Q: What is the target?

A: It is a DUF3168 domain-containing protein, or possibly one domain of it. The site combines helices, strands and loops, mixing hydrophobic and charged side chains. All the structures and effects here are computed predictions, not measurements.

Q: The target sequence is: MVEAKIIAALGPLVNDRVYPDTATADTPLPFITFQRAGGAPLVYVDGTLPDKANARMQINVWGKGRAEVSRVMAAVEEALCSAPAFGLPLGGPIDRSDELTGFKGAQQDFSIWYERS

The starting design, a 91-residue minibinder, is: MSFEELEKKIDAYVDKLMKKLLSKDKEELKKMSIDELQEEMAKLYEDFIKFLKKQGVSPSYEDEKSREFRYNFNRYLQEIPEEVYFEDKSQ

This is the structural model for those sequences.
């Protein structure tokens, strides 16, 4: 599954603090959340689904300061876009801030190919 | 060797490596899994990195060319649905 690929690739960057959707309240910084951001399904001419699938994955990095967030997001891009996944960044990172916590964040989407189970 | 000559040599090597992927026909690609394709890409990537190291380039130049090379794989992967699985031709 694509989620396992994301967790395996990104875990080393943030001491395994990689979560689908949201992190728990007391999660240490930095941490990463991810979610599927869409993408049209691929269908064969005969209406069957291909064994190769693509996901648009939104990756969110959270940290104490902008420099840390930028360094972690650069490492995310390297991890997802090099061997073995060879993913594609879908635009540059977008800066985020959480007004309630004061955390700095960045968001970047990636096209990731995976085997349909 | 001049910078221009080095760039030309690198471009030719990239073309050589990419031909191994680009020569795969539709039927072969349908039989390969994404994992198998990515495994082959990883071998080509390792070959390219070894080639760059033999050229004696700086670490920053190696990083730049490595990122450029991976872009060829990203583009190739994006085109697989158009070439192999998804047909948009009306009959």
């Amino acid at each position: 599954m694509v989620e396992a690929k994301i967790i395996a690739a990104l875990g080393p960057l943030v001491n395994d603090r990689v979560y689908p959707d949201t992190a728990t309240a007391d999660t240490p910084l930095p941490f990463i959340t991810f979610q599927r951001a869409g993408g049209a399904p691929l269908v064969y001419v005969d209406g069957t689904l291909p064994d190769k699938a693509n996901a648009r994955m939104q990756i969110n990095v959270w940290g104490k300061g902008r420099a840390e967030v930028s360094r972690v997001m650069a490492a995310v891009e390297e991890a997802l876009c090099s061997a073995p996944a060879f993913g594609l960044p879908l635009g540059g990172p977008i800066d985020r801030s959480d007004e309630l916590t004061g955390f700095k964040g960045a968001q970047q989407d990636f096209s990731i190919w995976y085997e349909r189970s | 060797m001049s910078f221009e000559e080095l760039e030309k040599k690198i471009d030719a090597y990239v073309d050589k490596l990419m031909k191994k992927l680009l020569s795969k026909d539709k039927e072969e690609l349908k039989k390969m899994s994404i994992d198998e394709l990515q495994e082959e890409m990883a071998k080509l990537y390792e070959d390219f990195i070894k080639f760059l190291k033999k050229q004696g380039v700086s670490p920053s130049y190696e990083d730049e060319k490595s990122r450029e090379f991976r872009y060829n794989f990203n583009r190739y992967l994006q085109e697989i649905p158009e070439e192999v699985y998804f047909e948009d031709k009306s009959q």

Does the binder keep its predicted binding with histidine in place of Met41 and aspartate in place of Arg70?

A: No, it is badly impaired, with no reliable pose. Both original residues touch target Phe86, and Arg70 also forms a salt bridge with target Glu78. Aspartate might repel that glutamate, but the two mutations share the blame.

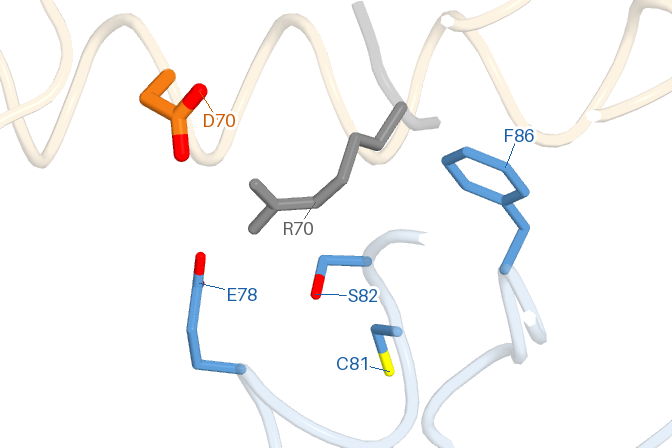
Aspartate in place of Arg70, overlaid on the earlier pose by target Glu78 and Phe86, with the old side chain gray, the new orange and the target blue. The close-ups each come from a single predicted structure, whose polar contacts are dashed; the text goes by what most predictions agree on, which may be fewer bonds.

Q: Would phenylalanine in place of Ile34 improve on the current lead, still the starting design?

A: No, it is a large predicted setback. Ile34 nestles against target Lys52, Trp113 and Tyr114, and its backbone hydrogen-bonds to Glu115. The variant cannot be placed with confidence, which suggests the ring is too bulky there.

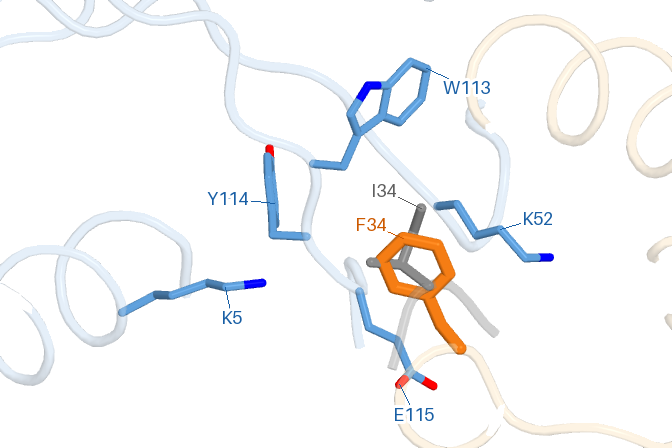
Phenylalanine in place of Ile34, near target Lys52, Trp113 and Tyr114.

Q: Is aspartate in place of Met32, with tyrosine in place of Ile34, bad news?

A: Yes, predicted binding suffers and the pose is uncertain. Binder Met32 hydrogen-bonds to target Lys52 through its backbone, which aspartate could also do. A second ring at position 34 fits the crowding idea, though this pair cannot confirm it.

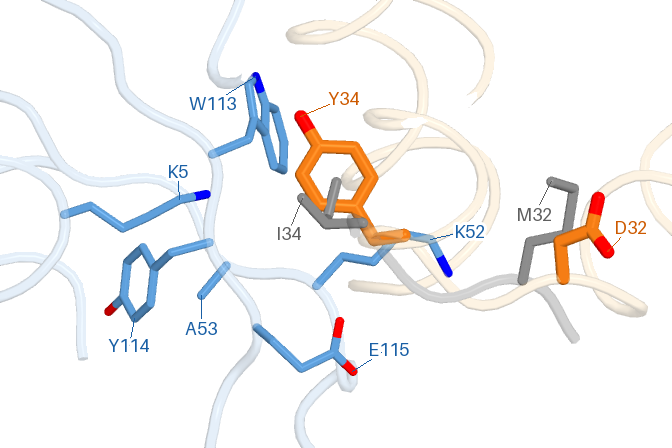
Aspartate in place of Met32 and tyrosine in place of Ile34, overlaid on the earlier pose by target Lys52 and Trp113.

Q: Which way do valine in place of Leu29 and isoleucine in place of Ser33 push binding?

A: Steeply downward in the prediction, leaving no dependable pose. Leu29 makes a backbone hydrogen bond to target Lys52, while Ser33 only grazes Lys52 and Glu115. These contacts don't explain so large a loss.

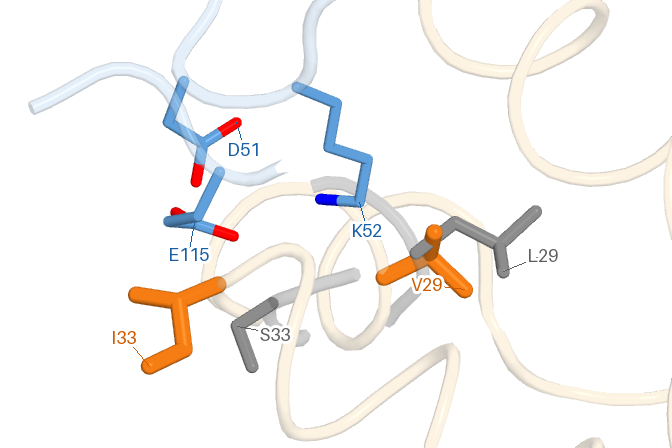
Valine in place of Leu29 and isoleucine in place of Ser33, overlaid on the earlier pose by target Lys52 and Glu115.

Q: Tell me plainly, do aspartate in place of Asn74 and histidine in place of Leu77 help or harm?

A: They harm predicted binding greatly, and the docking is unresolved. Asn74 hydrogen-bonds to the backbone of target Phe86 and Gly87, and Leu77 rests on target Trp113. Aspartate lacks asparagine's hydrogen-bond donor and histidine is more polar than leucine, so either could matter.

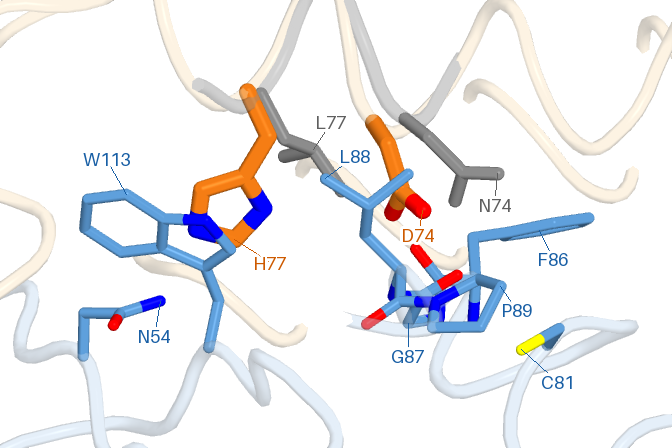
Aspartate in place of Asn74 and histidine in place of Leu77, overlaid on the earlier pose by target Phe86, Gly87 and Trp113.

Q: With serine in place of Asp35 and glycine in place of Phe73, does the variant match, exceed or fall short of the current lead?

A: It is predicted to fall short, without a trustworthy pose. Asp35 just brushes target Lys5, whereas Phe73 lies against target Phe86. Glycine removes that ring and tends to loosen helices, making it the likelier, though unproven, cause.

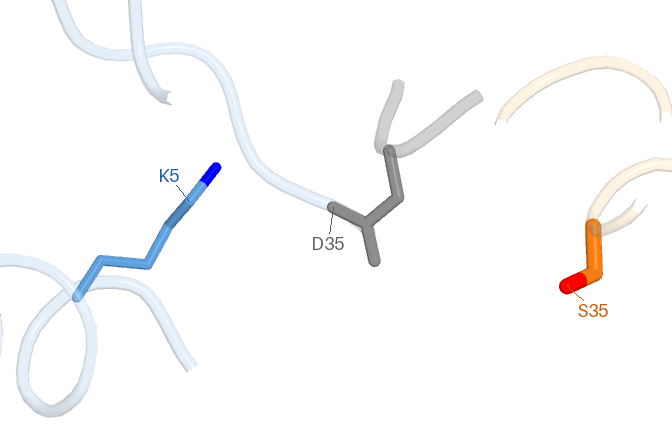
Serine in place of Asp35, overlaid on the earlier pose by target Lys5.

Q: Does binding survive arginine in place of Lys30 and phenylalanine in place of Tyr85?

A: Yes, the prediction is essentially untouched. Phenylalanine loses the tyrosine's hydrogen bonds to target Asp51 and Lys52, but keeps contact with Tyr44 and Pro50 and adds Leu42. Arg30 also reaches target Tyr44. The hydroxyl seems dispensable in this pairing, and the current lead stays.

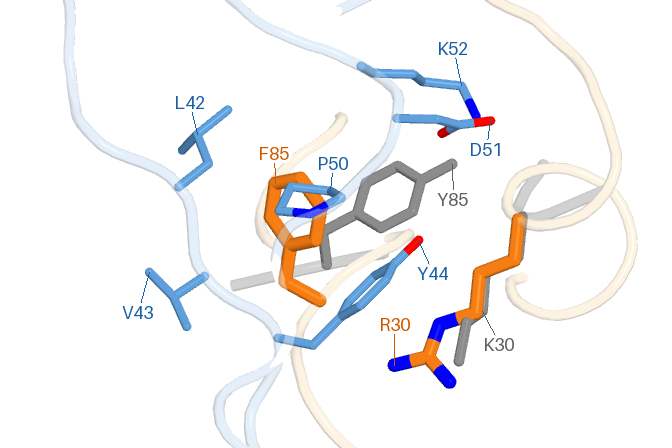
Arginine in place of Lys30 and phenylalanine in place of Tyr85, near target Tyr44, Pro50 and Lys52.

Q: Would switching to glutamate in place of Tyr71 be an improvement?

A: No, it is predicted to be a lateral move. Tyr71 leans on target Leu88, while glutamate finds no lasting partner. That contact apparently contributes little here.

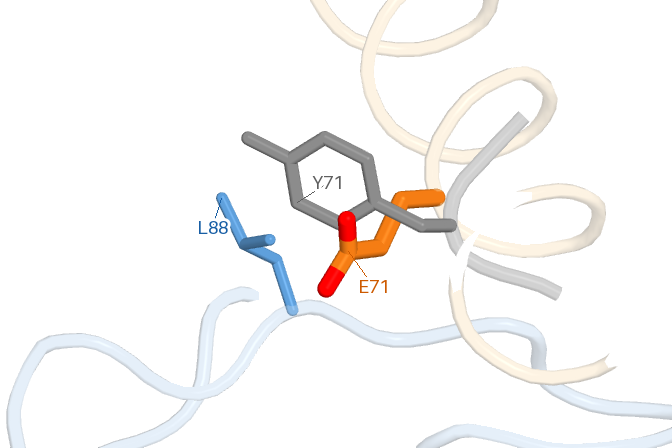
Glutamate in place of Tyr71, near target Leu88.

Q: Do glutamate in place of Leu37 and aspartate in place of Leu77 spell trouble?

A: Yes, predicted binding suffers severely, and no convincing pose emerges. Leu37 sits against target Lys52, and Leu77 against target Trp113. Burying charges where leucines were is probably costly, though neither mutation appears alone.

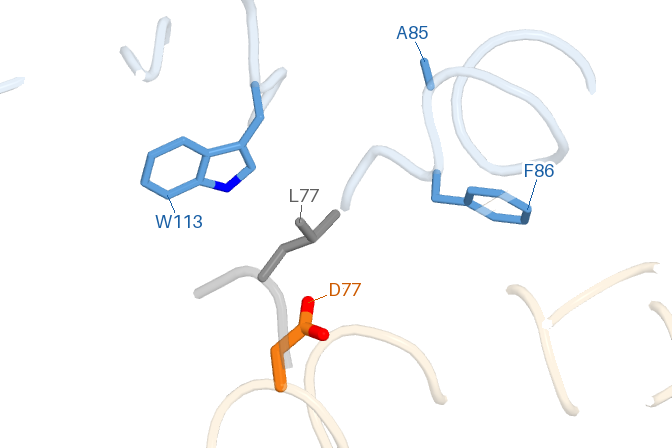
Aspartate in place of Leu77, overlaid on the earlier pose by target Phe86 and Trp113.

Q: Where does binding go with glutamate in place of Phe73 and threonine in place of Tyr85?

A: Far downward, by prediction, with the pose in doubt. The binder gives up one ring against target Phe86 and another against target Tyr44, Pro50 and Lys52. Since phenylalanine is tolerated at position 85, ring packing may be what counts, but the two losses can't be separated.

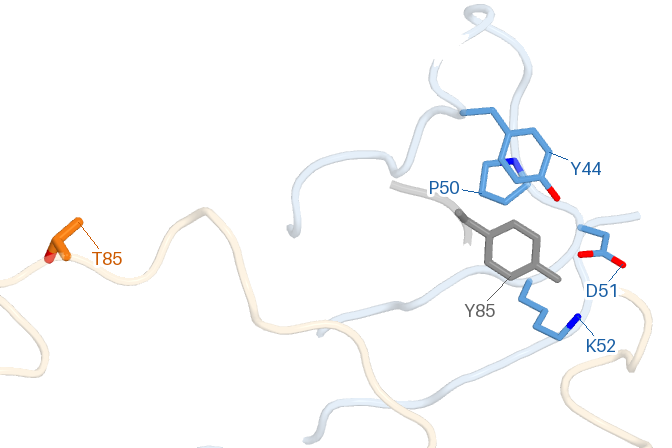
Threonine in place of Tyr85, overlaid on the earlier pose by target Tyr44, Pro50 and Lys52.

Q: Are glutamate in place of Ser33 and isoleucine in place of Glu87 helpful or harmful?

A: Very harmful to predicted binding, and the variant has no assured placement. Binder Glu87 touches target Val45, and Ser33 lies near target Lys52 and Glu115. Repulsion from Glu115 is conceivable, but these modest contacts leave the cause open.

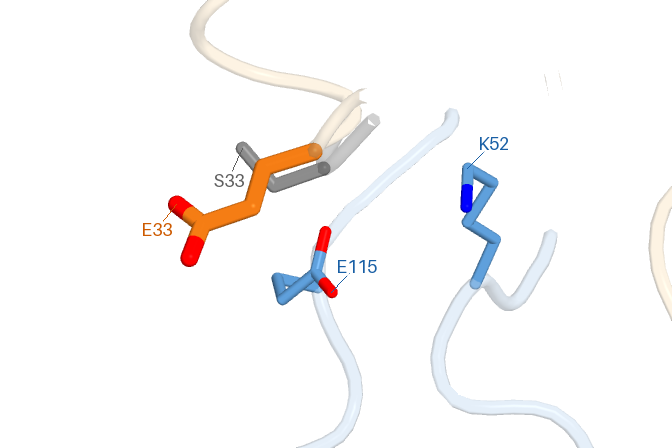
Glutamate in place of Ser33, near target Lys52 and Glu115.

Q: How does serine in place of Leu29 measure up to the current lead?

A: It falls short in the prediction, with an unsettled pose. Leucine's hydrogen bond to target Lys52 uses only its backbone, so its side chain may instead support the binder's own shape. That would also fit the earlier valine variant.

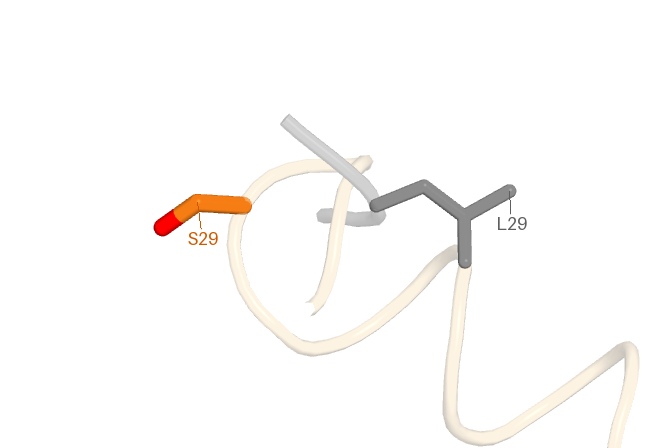
Serine in place of Leu29, overlaid on the earlier pose, with no target residue near enough to draw.

Q: Does isoleucine in place of Pro81 leave binding intact?

A: Yes, and it improves predicted binding, making this the current lead. Proline touches target Leu42 and Trp113; isoleucine keeps only Trp113, and the pose shifts. Binder Tyr61 now meets target Glu77 and Glu78, and binder Gln38 reaches target Phe86, which binder Arg70 leaves. Removing proline may let the helix seat better.

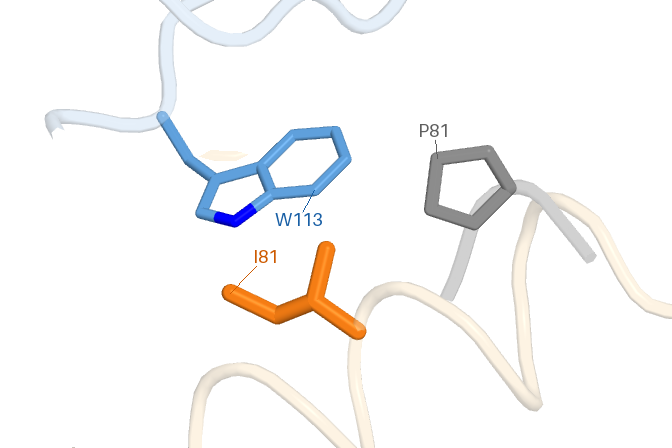
Isoleucine in place of Pro81, near target Trp113, with the old binder overlaid on the new pose.

Q: Would we gain by adopting leucine in place of Arg70?

A: No, the predicted change is sideways, so Arg70 stays. In the shifted pose it only skims target Glu78 and Ser82, and leucine makes no stable contact. With the original salt bridge already gone, there seems little to lose.

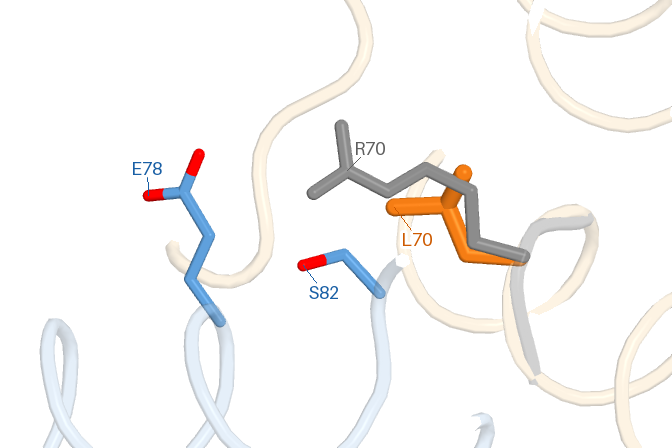
Leucine in place of Arg70, near target Glu78 and Ser82.

Q: Is it bad news to put leucine in place of the binder's Phe86 and arginine in place of Lys89?

A: Yes, predicted binding drops. The binder's Phe86 fits among target Leu42, Tyr44, Pro50, Lys52 and Trp113, while leucine scarcely reaches Leu42. Arg89 keeps the lysine's contact with target Tyr44 and adds a salt bridge to Asp46, which apparently cannot make up for the lost packing.

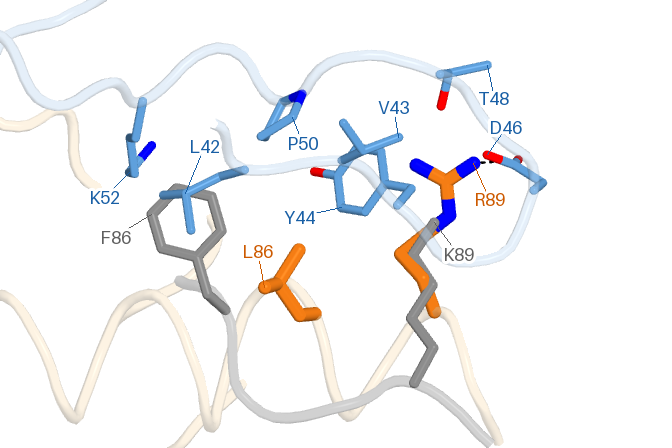
Leucine in place of Phe86 and arginine in place of Lys89, near target Leu42, Tyr44, Asp46 and Pro50.

Q: In which direction do lysine in place of Tyr45 and asparagine in place of Arg67 move binding?

A: Downward, as modelled. Lysine still touches target Phe86, but without a ring, and asparagine loses Arg67's salt bridge to target Glu77. The salt bridge between binder Asp35 and target Lys5 also disappears. Either mutation could be responsible.

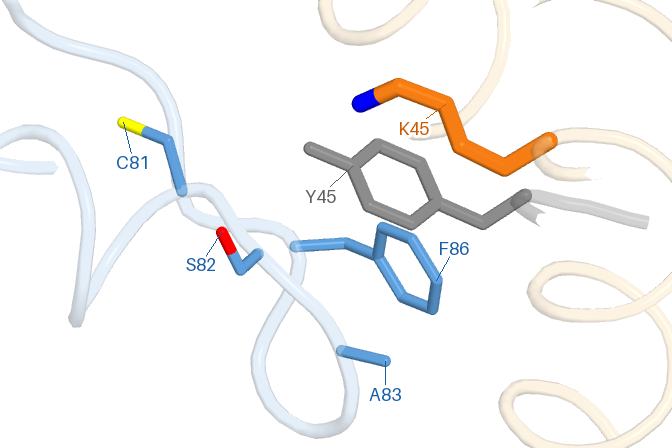
Lysine in place of Tyr45, near target Ser82 and Phe86.

Q: Does lysine in place of Ser33 help or harm?

A: Neither, really, according to the prediction, so it is not kept. Lysine lies along target Glu115, which serine hardly touches, but forms no salt bridge. The extra contact may be too exposed to matter.

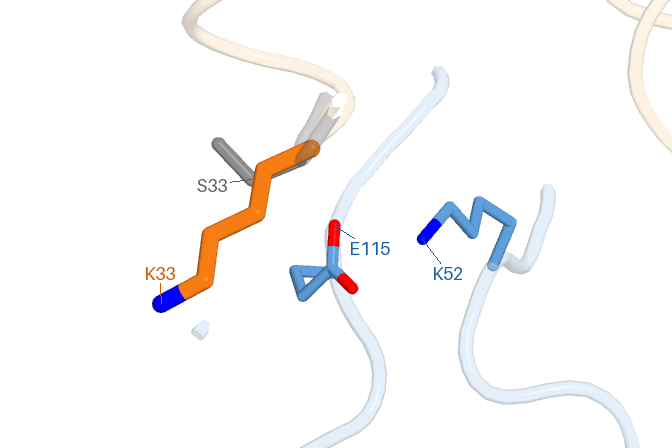
Lysine in place of Ser33, near target Lys52 and Glu115.

Q: With leucine in place of Gln38 and tyrosine in place of Arg75, is the current lead's binding matched, exceeded or missed?

A: It is exceeded in the prediction, and this variant takes over. Leu38 gives up glutamine's hydrogen bonds to target Lys5 and the Ala85 backbone, keeping contact with target Phe86. Tyr75 rests on target Leu88, as arginine did. Both plausibly suit their hydrophobic partners better, though the credit is shared.

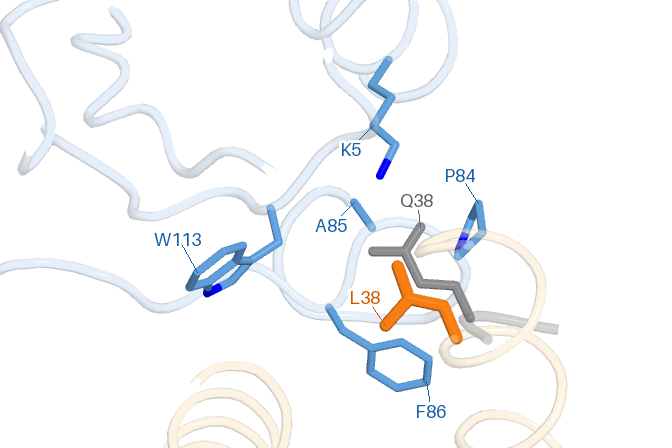
Leucine in place of Gln38, near target Lys5, Ala85 and Phe86.

Q: Does binding hold with valine in place of Leu21 and arginine in place of Tyr71?

A: Yes, and predicted binding improves, so both are kept. Position 21 has no steady target contact either way. Arg71 leaves target Leu88, stays against Pro89 and forms a salt bridge with Glu77, while binder Arg67 loses its own. The new pairing may explain the gain, but an indirect effect of valine remains possible.

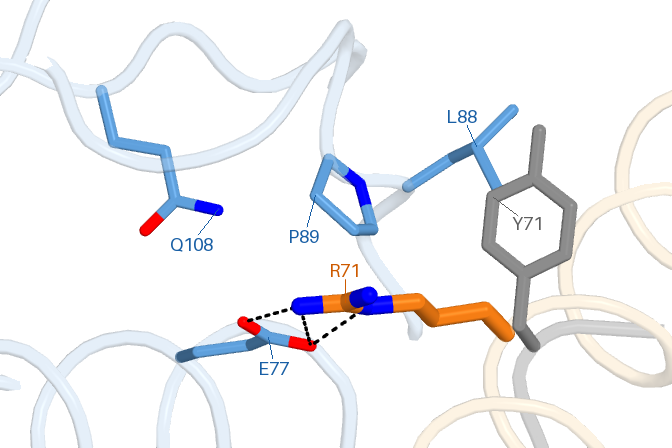
Arginine in place of Tyr71, near target Glu77, Leu88 and Pro89.

Q: Which design is best overall?

A: That last variant, which carries Val21, Leu38, Arg71, Tyr75 and Ile81. It is predicted to bind far better than the start, with a confidently modelled interface.

Its sequence is: MSFEELEKKIDAYVDKLMKKVLSKDKEELKKMSIDELLEEMAKLYEDFIKFLKKQGVSPSYEDEKSREFRRNFNYYLQEIIEEVYFEDKSQ

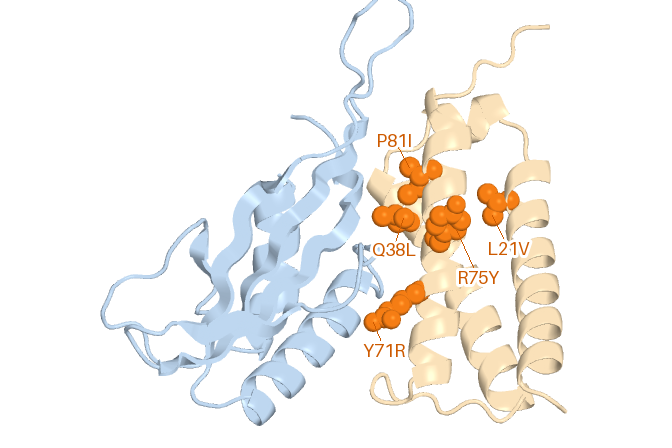
The final complex, with the target pale blue, the binder pale orange and side chains that differ from the start as orange spheres.

Q: So what does this target want from a binder?

A: The predictions favor hydrophobic cover for two aromatic residues. Target Phe86 takes binder Leu38, Ala42, Tyr45 and Leu77, while target Trp113 takes binder Ile34, Ile81 and Phe86. They also favor rings at binder positions 85 and 86, near target Lys52, and Tyr75 against target Leu88.

Around that core, the favored design pairs Arg71 and Tyr61 with target Glu77, and Asp35 with target Lys5, while Asn74 and Gln78 hydrogen-bond to the target's backbone. Position 70 tolerates leucine once the pose shifts, and position 33 accepts lysine.

The predictions argue against rings at binder position 34, shrinking Leu29 and restoring proline at 81. Less certainly, because those mutations come in pairs, they disfavor acids at 37, 74 and 77 and losing the rings at 45, 73, 85 or 86.